Student: The target is the cellobiose-specific IIA component of a Spiroplasma PTS system: MNEKIINVSMELIATSGNAKSLGLSAINMAKEGDFEKSKETLKEAKLELNKVHKIHAELISDEAGGEKLDISLLFIHSQDHLTSAIIILDLAEHLINLYSLNN

The starting binder is a nanobody: QVQLVESGGGLVQAGGSLRLSCAASGFTGSILAWHWYRQAPGKEREWVAAIYSSTGSTHYADSVKGRFTISRDNAKNTVYLQMNSLKPEDTAVYYCNVLIEEDDDTADEYWGQGTQVTVSA

A model of the two together, with the target as the first chain:
């Protein structure tokens, strides 16, 4: 397995997990009535997840330059973590808005 | 202009400790997150640790969990990495990375120049 793909996969898993954790914290802040901090925390989560976009851009650039990507179960697993984080942050935004309206 | 000043690297024997620092200046936005990365000779860069401004939460790569501690001093715009129980495998150039919010809901990453950590057997 290519060391680059292993390191990228581990970074994707970590970044996605960190963003998800922030998103869940943002929901809890809204539940407790701290809407200002909730929105800032959700923004931080989304901006942290944007590191993934930079990682993907680097992979695309490397592949366009002729580097062969070694797709592995670990890399596929990392994509599952990324998708989960995207969904959680999208739902978190809606849940936070709902708490704001009920106040 | 954003500047990151790293310090605290050096030579230490296995089992020893080092504390890395990284101070940020020259920015106008808000610091969202600090990261530490490392790159050993002939290897790819790897993520080490993160701390988030909104929650104060900390996160670690499995290879350093329990030995390294990331912390921050918001008044000094400084992040720290306390490295204990150092192993020869921890030998690398350590880079700090800061995520800074811009005024329009965007953020940019900034990287330090790196500080060398060498752990001798």
């Amino acid at each position: 397995m290519n060391e680059k793909i292993i390191n990228v996969s581990m970074e994707l898993i970590a970044t996605s997990g960190n963003a998800k954790s922030l998103g869940l914290s943002a929901i809890n802040m809204a539940k407790e009535g701290d809407f200002e901090k909730s929105k800032e925390t959700l923004k931080e989560a989304k901006l942290e997840l944007n590191k993934v976009h930079k990682i993907h851009a680097e992979l695309i650039s490397d592949e366009a330059g002729g580097e062969k990507l070694d797709i592995s179960l670990l890399f596929i697993h990392s994509q599952d973590h990324l998708t989960s984080a995207i969904i959680i942050l999208d739902l978190a935004e809606h849940l936070i808005n709902l708490y704001s309206l009920n106040n | 202009q954003v500047q990151l000043v790293e310090s605290g690297g050096g030579l230490v024997q296995a089992g020893g400790s080092l504390r890395l620092s990284c101070a940020a200046s020259g920015f106008t936005g808000s610091i969202l997150a600090w990261h530490w990365y490392r790159q050993a000779p002939g290897k790819e860069r790897e993520w080490v640790a993160a701390i988030y401004s909104s929650t104060g939460s900390t996160h670690y790569a499995d290879s350093v969990k329990g030995r390294f501690t990331i912390s921050r001093d918001n008044a000094k715009n400084t992040v720290y990495l306390q490295m204990n129980s150092l192993k020869p495998e921890d030998t690398a150039v350590y880079y700090c990375n800061v995520l800074i919010e811009e005024d329009d809901d965007t953020a940019d990453e900034y990287w330090g120049q790196g500080t060398q950590v060498t752990v001798s057997a």

How does it sit?

Tutor: All structures and binding outcomes here are computed predictions, not measurements. Numbering is sequential along each chain, not by an antibody scheme.

The nanobody lies across the target's helices. Its framework Y37 hydrogen-bonds to target E11 and K51, and its W47 rests on target A14. CDR1 meets target E44, L47, E48 and K51, CDR2 reaches target N18 and L22, and acidic CDR3 residues form salt bridges with target K43 and K51.

Student: The first candidate has Y52→F in CDR2 and E101→R, D104→E and D108→E in CDR3. Y52 hydrogen-bonds to target N18 and E48, E101 pairs with target K43, and neither aspartate makes a lasting contact. Do these substitutions weaken binding?

Tutor: No, they strengthen predicted binding, and this becomes the current lead. F52 lies against target A14, T15 and N18. R101 pairs with target E40 and touches L47, while E104 takes over the bridge to target K43. Better charge pairing may contribute, though R101 also sits near that lysine and no substitution is isolated.

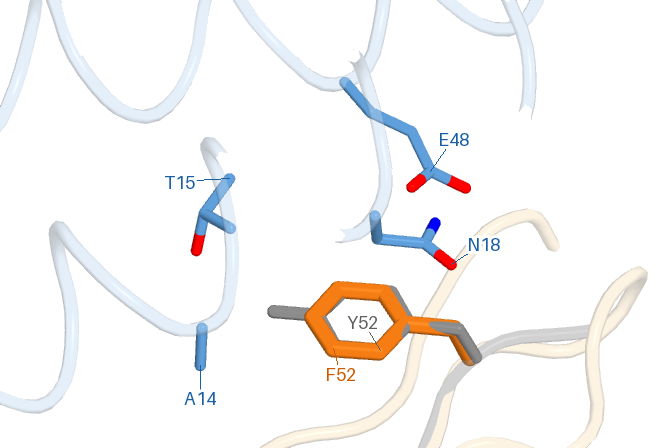
Y52→F by target A14, T15, N18 and E48, with the old side chain gray, the new one orange and target residues blue. In every panel, a dashed line is a polar contact in that particular model; the text goes by what most predictions agree on, which may be fewer bonds.

Student: Next come F52→Y and S54→R. F52 covers target A14, T15 and N18, and S54 hydrogen-bonds to target E44. Say whether the pair hurts or helps.

Tutor: It hurts predicted binding badly, leaving no reliable pose. Arginine may be too bulky here, but the restored hydroxyl could also matter.

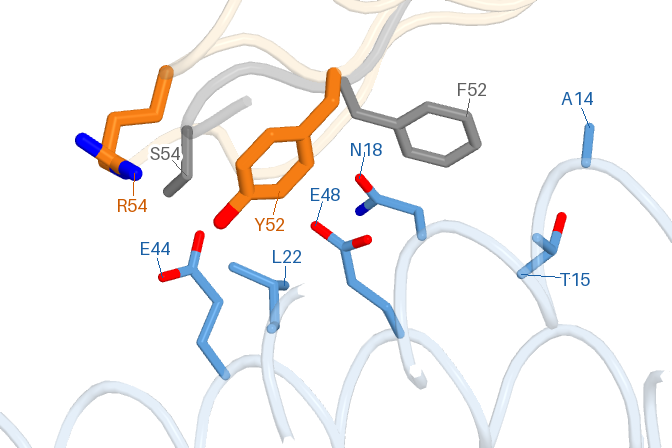
F52→Y and S54→R near target N18, L22, E44 and E48.

Student: L99 rests on target E48, and E104 pairs with target K43. In your opinion, do L99→I and E104→N push affinity up or down?

Tutor: Far down, in the prediction, and the binder's placement becomes uncertain. Asparagine cannot keep the salt bridge, and isoleucine branches nearer the backbone. Either could be responsible.

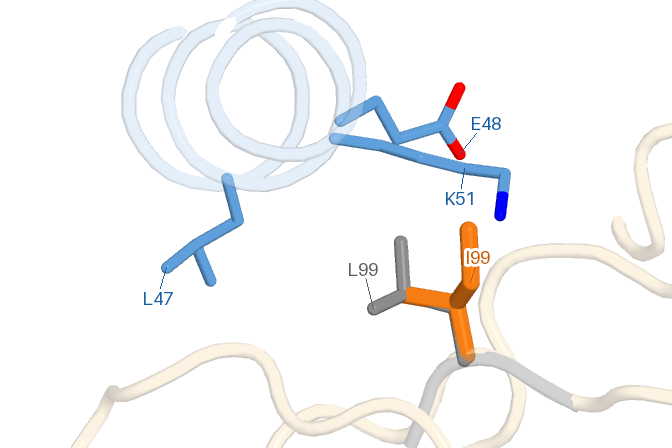
L99→I beside target L47, E48 and K51.

Student: What happens to affinity with H59→I and E104→Y? H59 in CDR2 touches target A14, and E104 holds target K43.

Tutor: Predicted affinity falls sharply, with no dependable pose. The charge at 104 is again lost, which is suggestive, but its effect cannot be separated from the histidine's replacement.

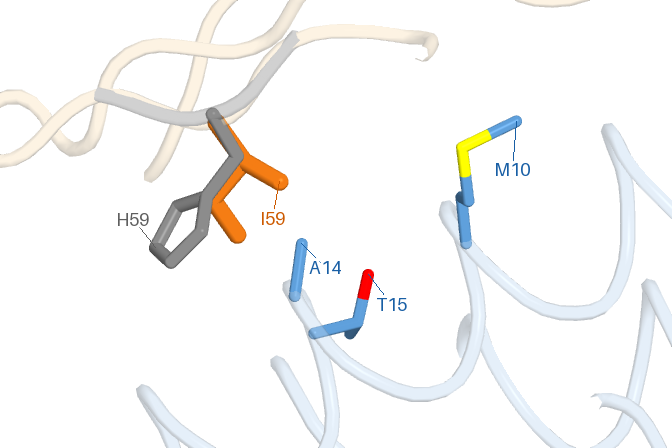
H59→I beside target M10, A14 and T15.

Student: In CDR1, L32 lies on target E44, L47 and E48, and H35 on target K51. H59 meets target A14, and T106 grazes target L47. Frankly, are L32→Y, H35→E, H59→E and T106→V bad news?

Tutor: Yes, modelled binding suffers greatly, and no clear arrangement emerges. Tyrosine might crowd the leucine's site, but there are no trustworthy contacts to settle it.

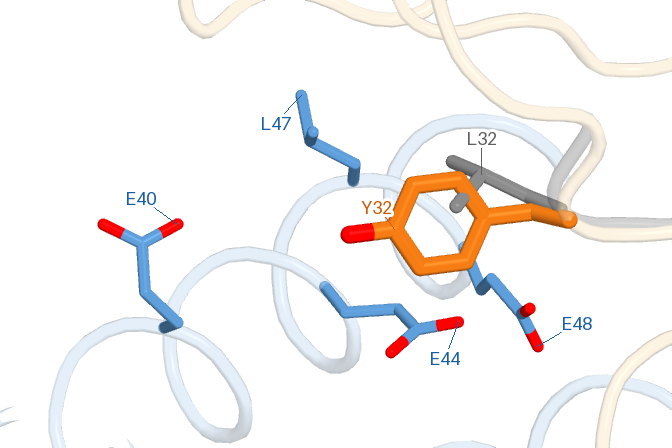
L32→Y among target E40, E44, L47 and E48.

Student: Do L32→M, N97→K, L99→Y and A107→S help or hurt? L32, L99 and A107 cover the patch around target L47 and E48, and N97 brushes target K51.

Tutor: They hurt severely in the prediction, which cannot place the binder reliably. Disturbed nonpolar packing and a new positive charge near target K51 are both plausible causes.

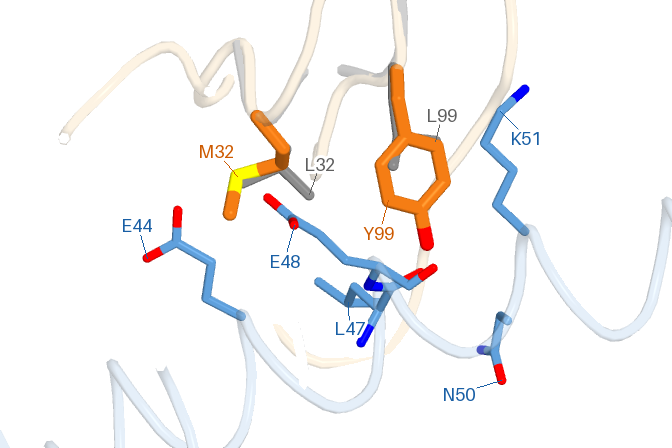
L32→M and L99→Y near target E44, L47, E48 and K51.

Student: S54 bonds to target E44, S57 skims target N18, and R101 and E109 pair with target E40 and K51, respectively. Do S54→L, S57→A, R101→T and E109→L weaken binding?

Tutor: Yes, computed binding is far weaker, and the pose is unresolved. Giving up two salt bridges and a hydroxyl's hydrogen bond together probably costs too much.

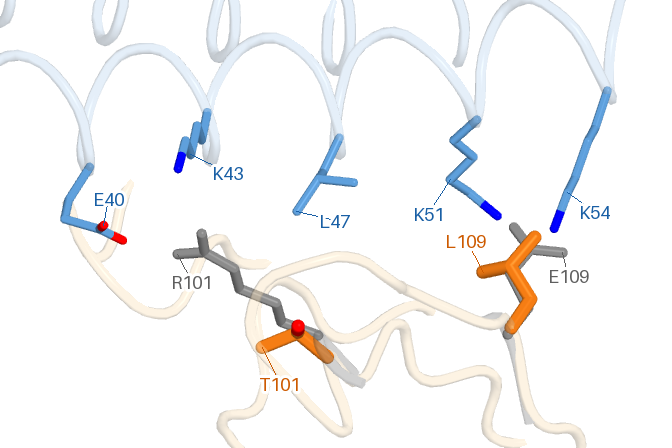
R101→T and E109→L near target E40, L47 and K51.

Student: Say whether R101→D with E109→I hurts or helps, given those same bridges to target E40 and K51.

Tutor: It hurts predicted binding greatly, with no convincing pose. Aspartate would probably repel target E40, and isoleucine offers target K51 no countercharge.

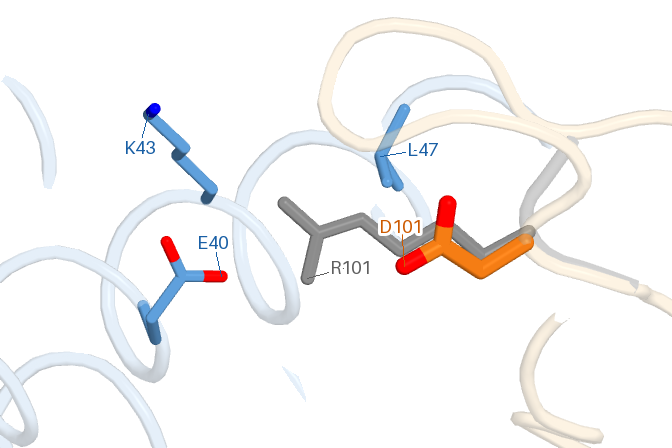
R101→D beside target E40, K43 and L47.

Student: I'd welcome your view on F52→G alone, removing the ring from target A14, T15 and N18. Is affinity up or down?

Tutor: Expected affinity is far down, and the binder finds no definite position. Glycine likely leaves a gap against the helix and loosens CDR2.

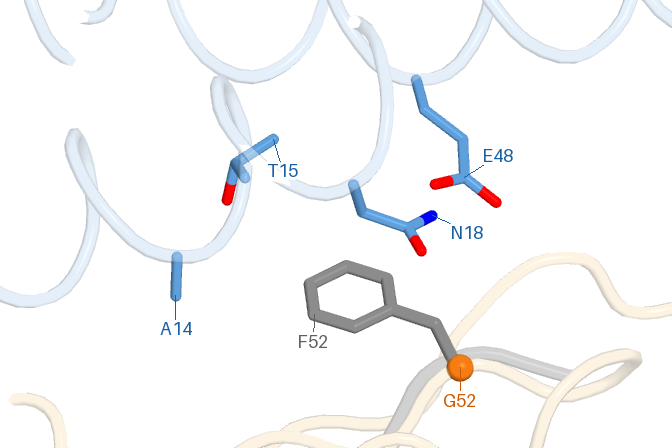
F52→G beside target A14, T15, N18 and E48.

Student: What happens to affinity when L32→V shortens the side chain spanning target E44, L47 and E48?

Tutor: Predicted affinity falls steeply. V32 reaches only target E48, while binder L99 loses its contact with that residue and binder E46 leaves target N7. Leucine's extra reach appears to keep this patch snug.

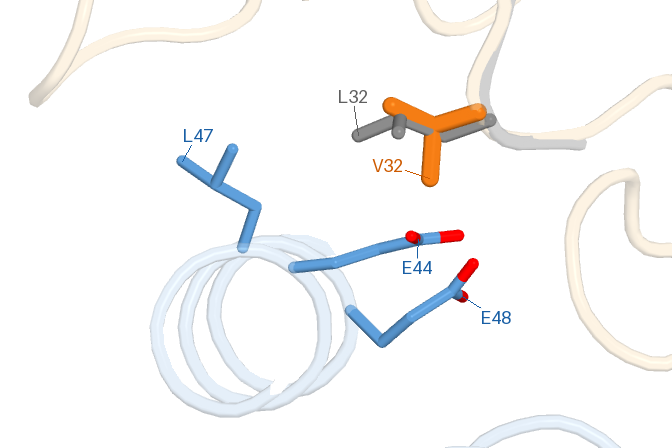
L32→V beside target E44, L47 and E48.

Student: S57 only grazes target N18, as N97 does target K51. Honestly, are S57→G and N97→G bad news?

Tutor: Yes, predicted binding suffers heavily, with no settled pose. Such faint contacts don't explain that; perhaps the glycines make the backbone too flexible.

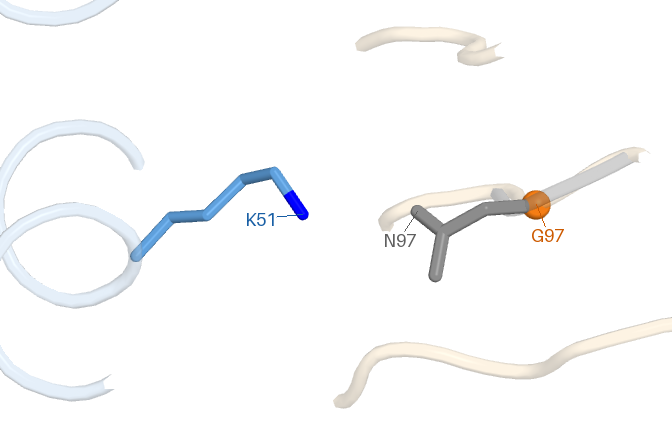
N97→G beside target K51.

Student: A33 in CDR1 lightly brushes target E48. Does A33→I help or hurt?

Tutor: It hurts modelled binding greatly and leaves the placement in doubt. There may be room here only for a small side chain.

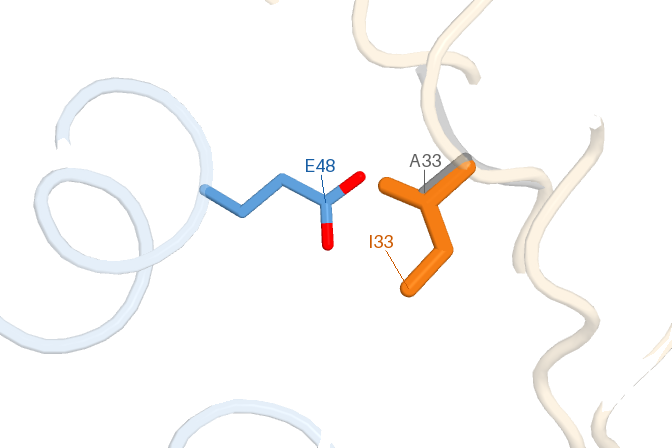
A33→I beside target E48.

Student: H35 leans on target K51. Does H35→Y weaken binding?

Tutor: No, it is predicted to strengthen it, and this candidate becomes the current lead. Y35 still leans on target K51, and binder N97 gains a hydrogen bond to that lysine, so the larger ring may help position it. Binder E46 no longer sits near the like charge of target E3, although its contact with target N7 goes, as does F52's with target A14.

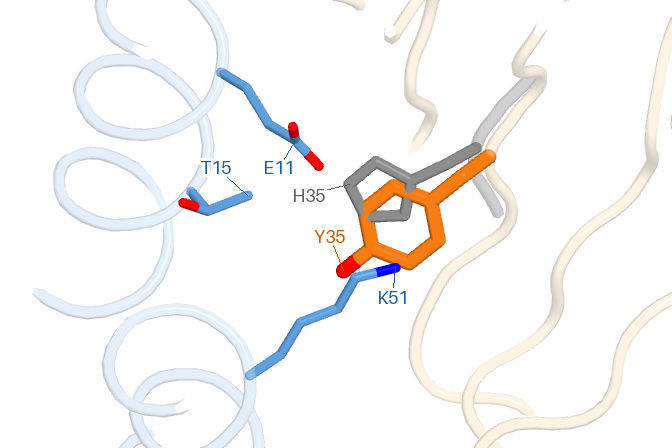
H35→Y beside target E11, T15 and K51.

Student: F52 now rests on target T15 and N18. Say whether F52→L hurts or helps.

Tutor: It hurts badly in the prediction, yielding no credible pose. Being hydrophobic seems insufficient; the broad, flat ring probably matters.

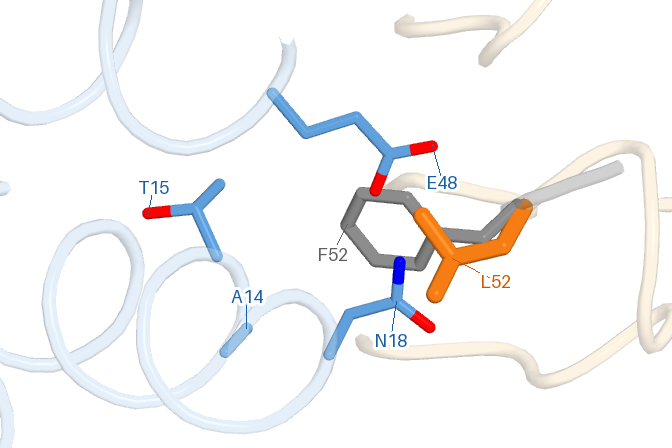
F52→L beside target A14, T15, N18 and E48.

Student: L32 touches target E44, L47 and E48. Would you say L32→R pushes affinity up or down?

Tutor: Computed affinity goes far down. R32 does form a salt bridge with target E44, but binder S54 loses its hydrogen bond there and binder T55 leaves target L22. The charge pair apparently cannot repay the lost packing.

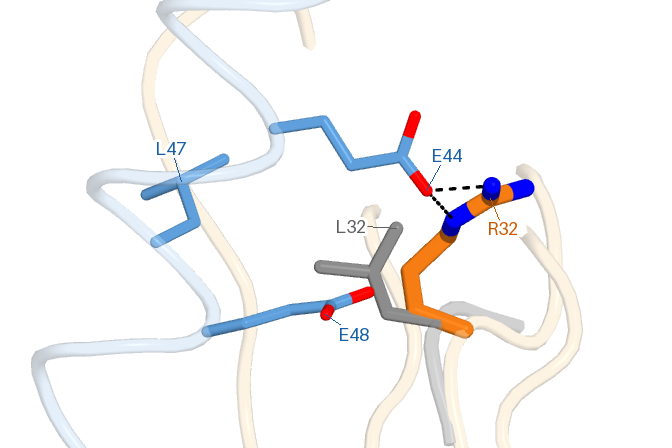
L32→R beside target E44, L47 and E48.

Student: What happens with Y35→L and D105→N? Y35 lies against target K51, and D105 just skims target K43 and L47.

Tutor: Predicted affinity drops a long way, and the pose is uncertain. Losing the ring beside target K51 may be costly, though the lost charge could contribute.

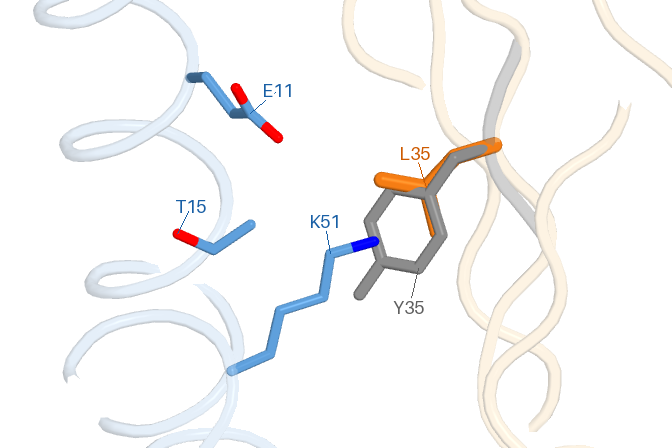
Y35→L beside target E11, T15 and K51.

Student: Plainly, is F52→S bad news, taking the ring off target T15 and N18?

Tutor: Yes, modelled binding suffers greatly. The binder adopts a different pose, with S52 against target M10. As with glycine and leucine, this suggests the ring anchors CDR2.

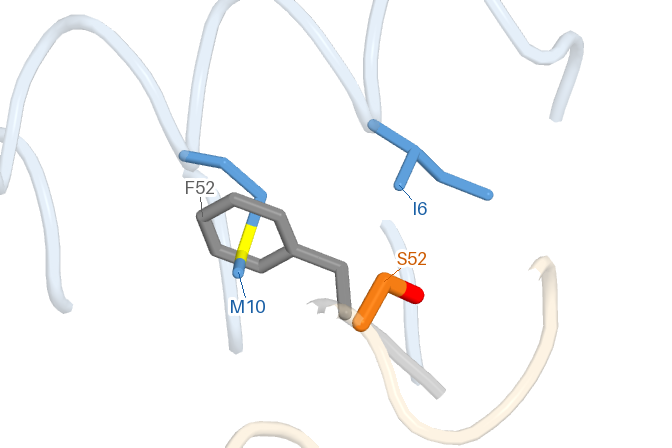
F52→S with target I6 and M10.

Student: Do S57→N and R101→K help or hurt? S57 brushes target N18, while R101 pairs with target E40 and lies along L47.

Tutor: Neither: predicted binding is about the same, so the current lead stays. N57 still brushes target N18, and K101 keeps the contact with target L47 but lacks the salt bridge. That bridge may therefore be dispensable when a long, positive side chain remains.

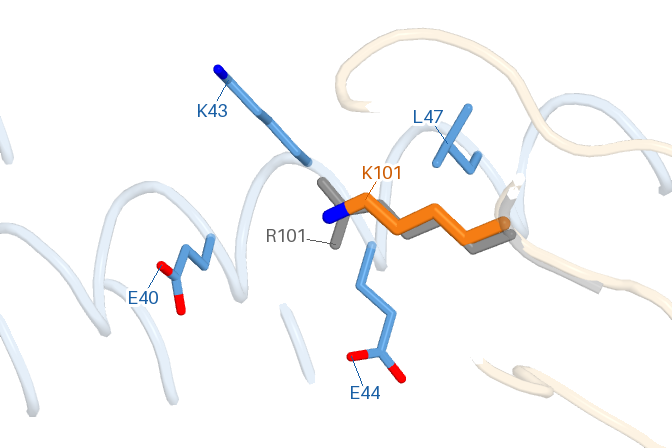
R101→K beside target E40, K43, E44 and L47.

Student: G29 in CDR1 has no stable target contact, and S54 hydrogen-bonds to target E44. Do G29→F and S54→T weaken binding?

Tutor: No, predicted binding strengthens, making this the current lead. T54 keeps the hydrogen bond and adds packing against target L22, plausibly through its extra methyl group. F29 makes no lasting contact, but an indirect contribution remains possible.

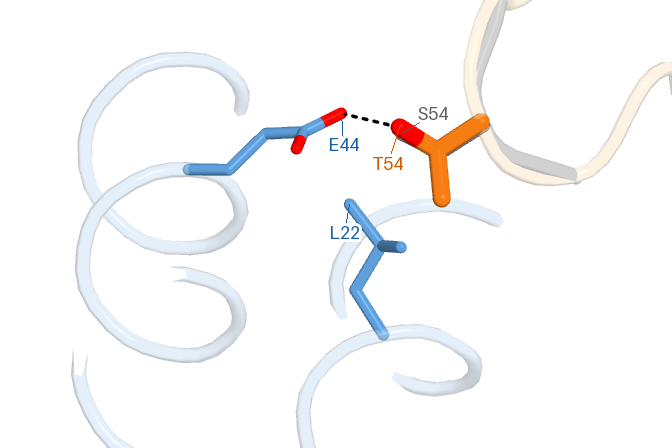
S54→T beside target L22 and E44.

Student: Which design is best overall?

Tutor: This last one, predicted to bind far better than the start, with a confidently modelled interface. It carries G29→F, H35→Y, Y52→F, S54→T, E101→R, D104→E and D108→E.

Its sequence is: QVQLVESGGGLVQAGGSLRLSCAASGFTFSILAWYWYRQAPGKEREWVAAIFSTTGSTHYADSVKGRFTISRDNAKNTVYLQMNSLKPEDTAVYYCNVLIREDEDTAEEYWGQGTQVTVSA

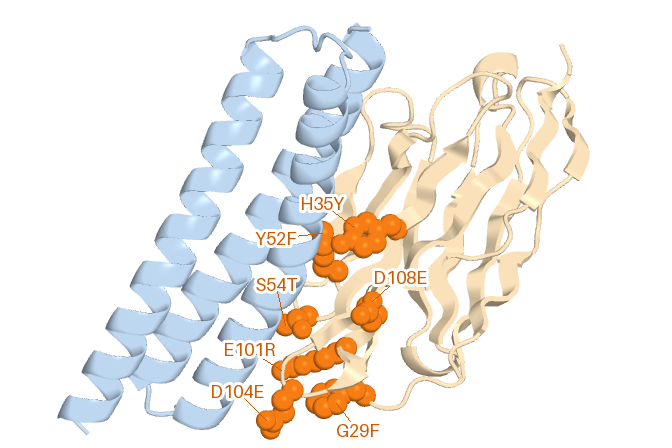
The final complex, with the target pale blue, the binder pale orange and side chains that differ from the start as orange spheres.

Student: So what does this target want from a binder?

Tutor: The predictions favor closely fitted packing, bordered by polar partners. The clearest preferences on the binder are phenylalanine at 52 against target T15 and N18, leucine at 32 across target E44, L47 and E48, tyrosine at 35 beside target K51, and a small residue at 33.

Less certainly, they favor a small hydroxyl side chain at 54 for target E44, a long positive one at 101 along target L47, and acids at 104 and 109 facing target K43 and K51. Binder Y37 and W47 also carry the interface, though no candidate varies them.

The predictions argue against removing the ring at 52, shortening or charging 32, or putting a bulky residue at 33, and probably against adding glycines or stripping CDR3 of the acids that meet the target's lysines.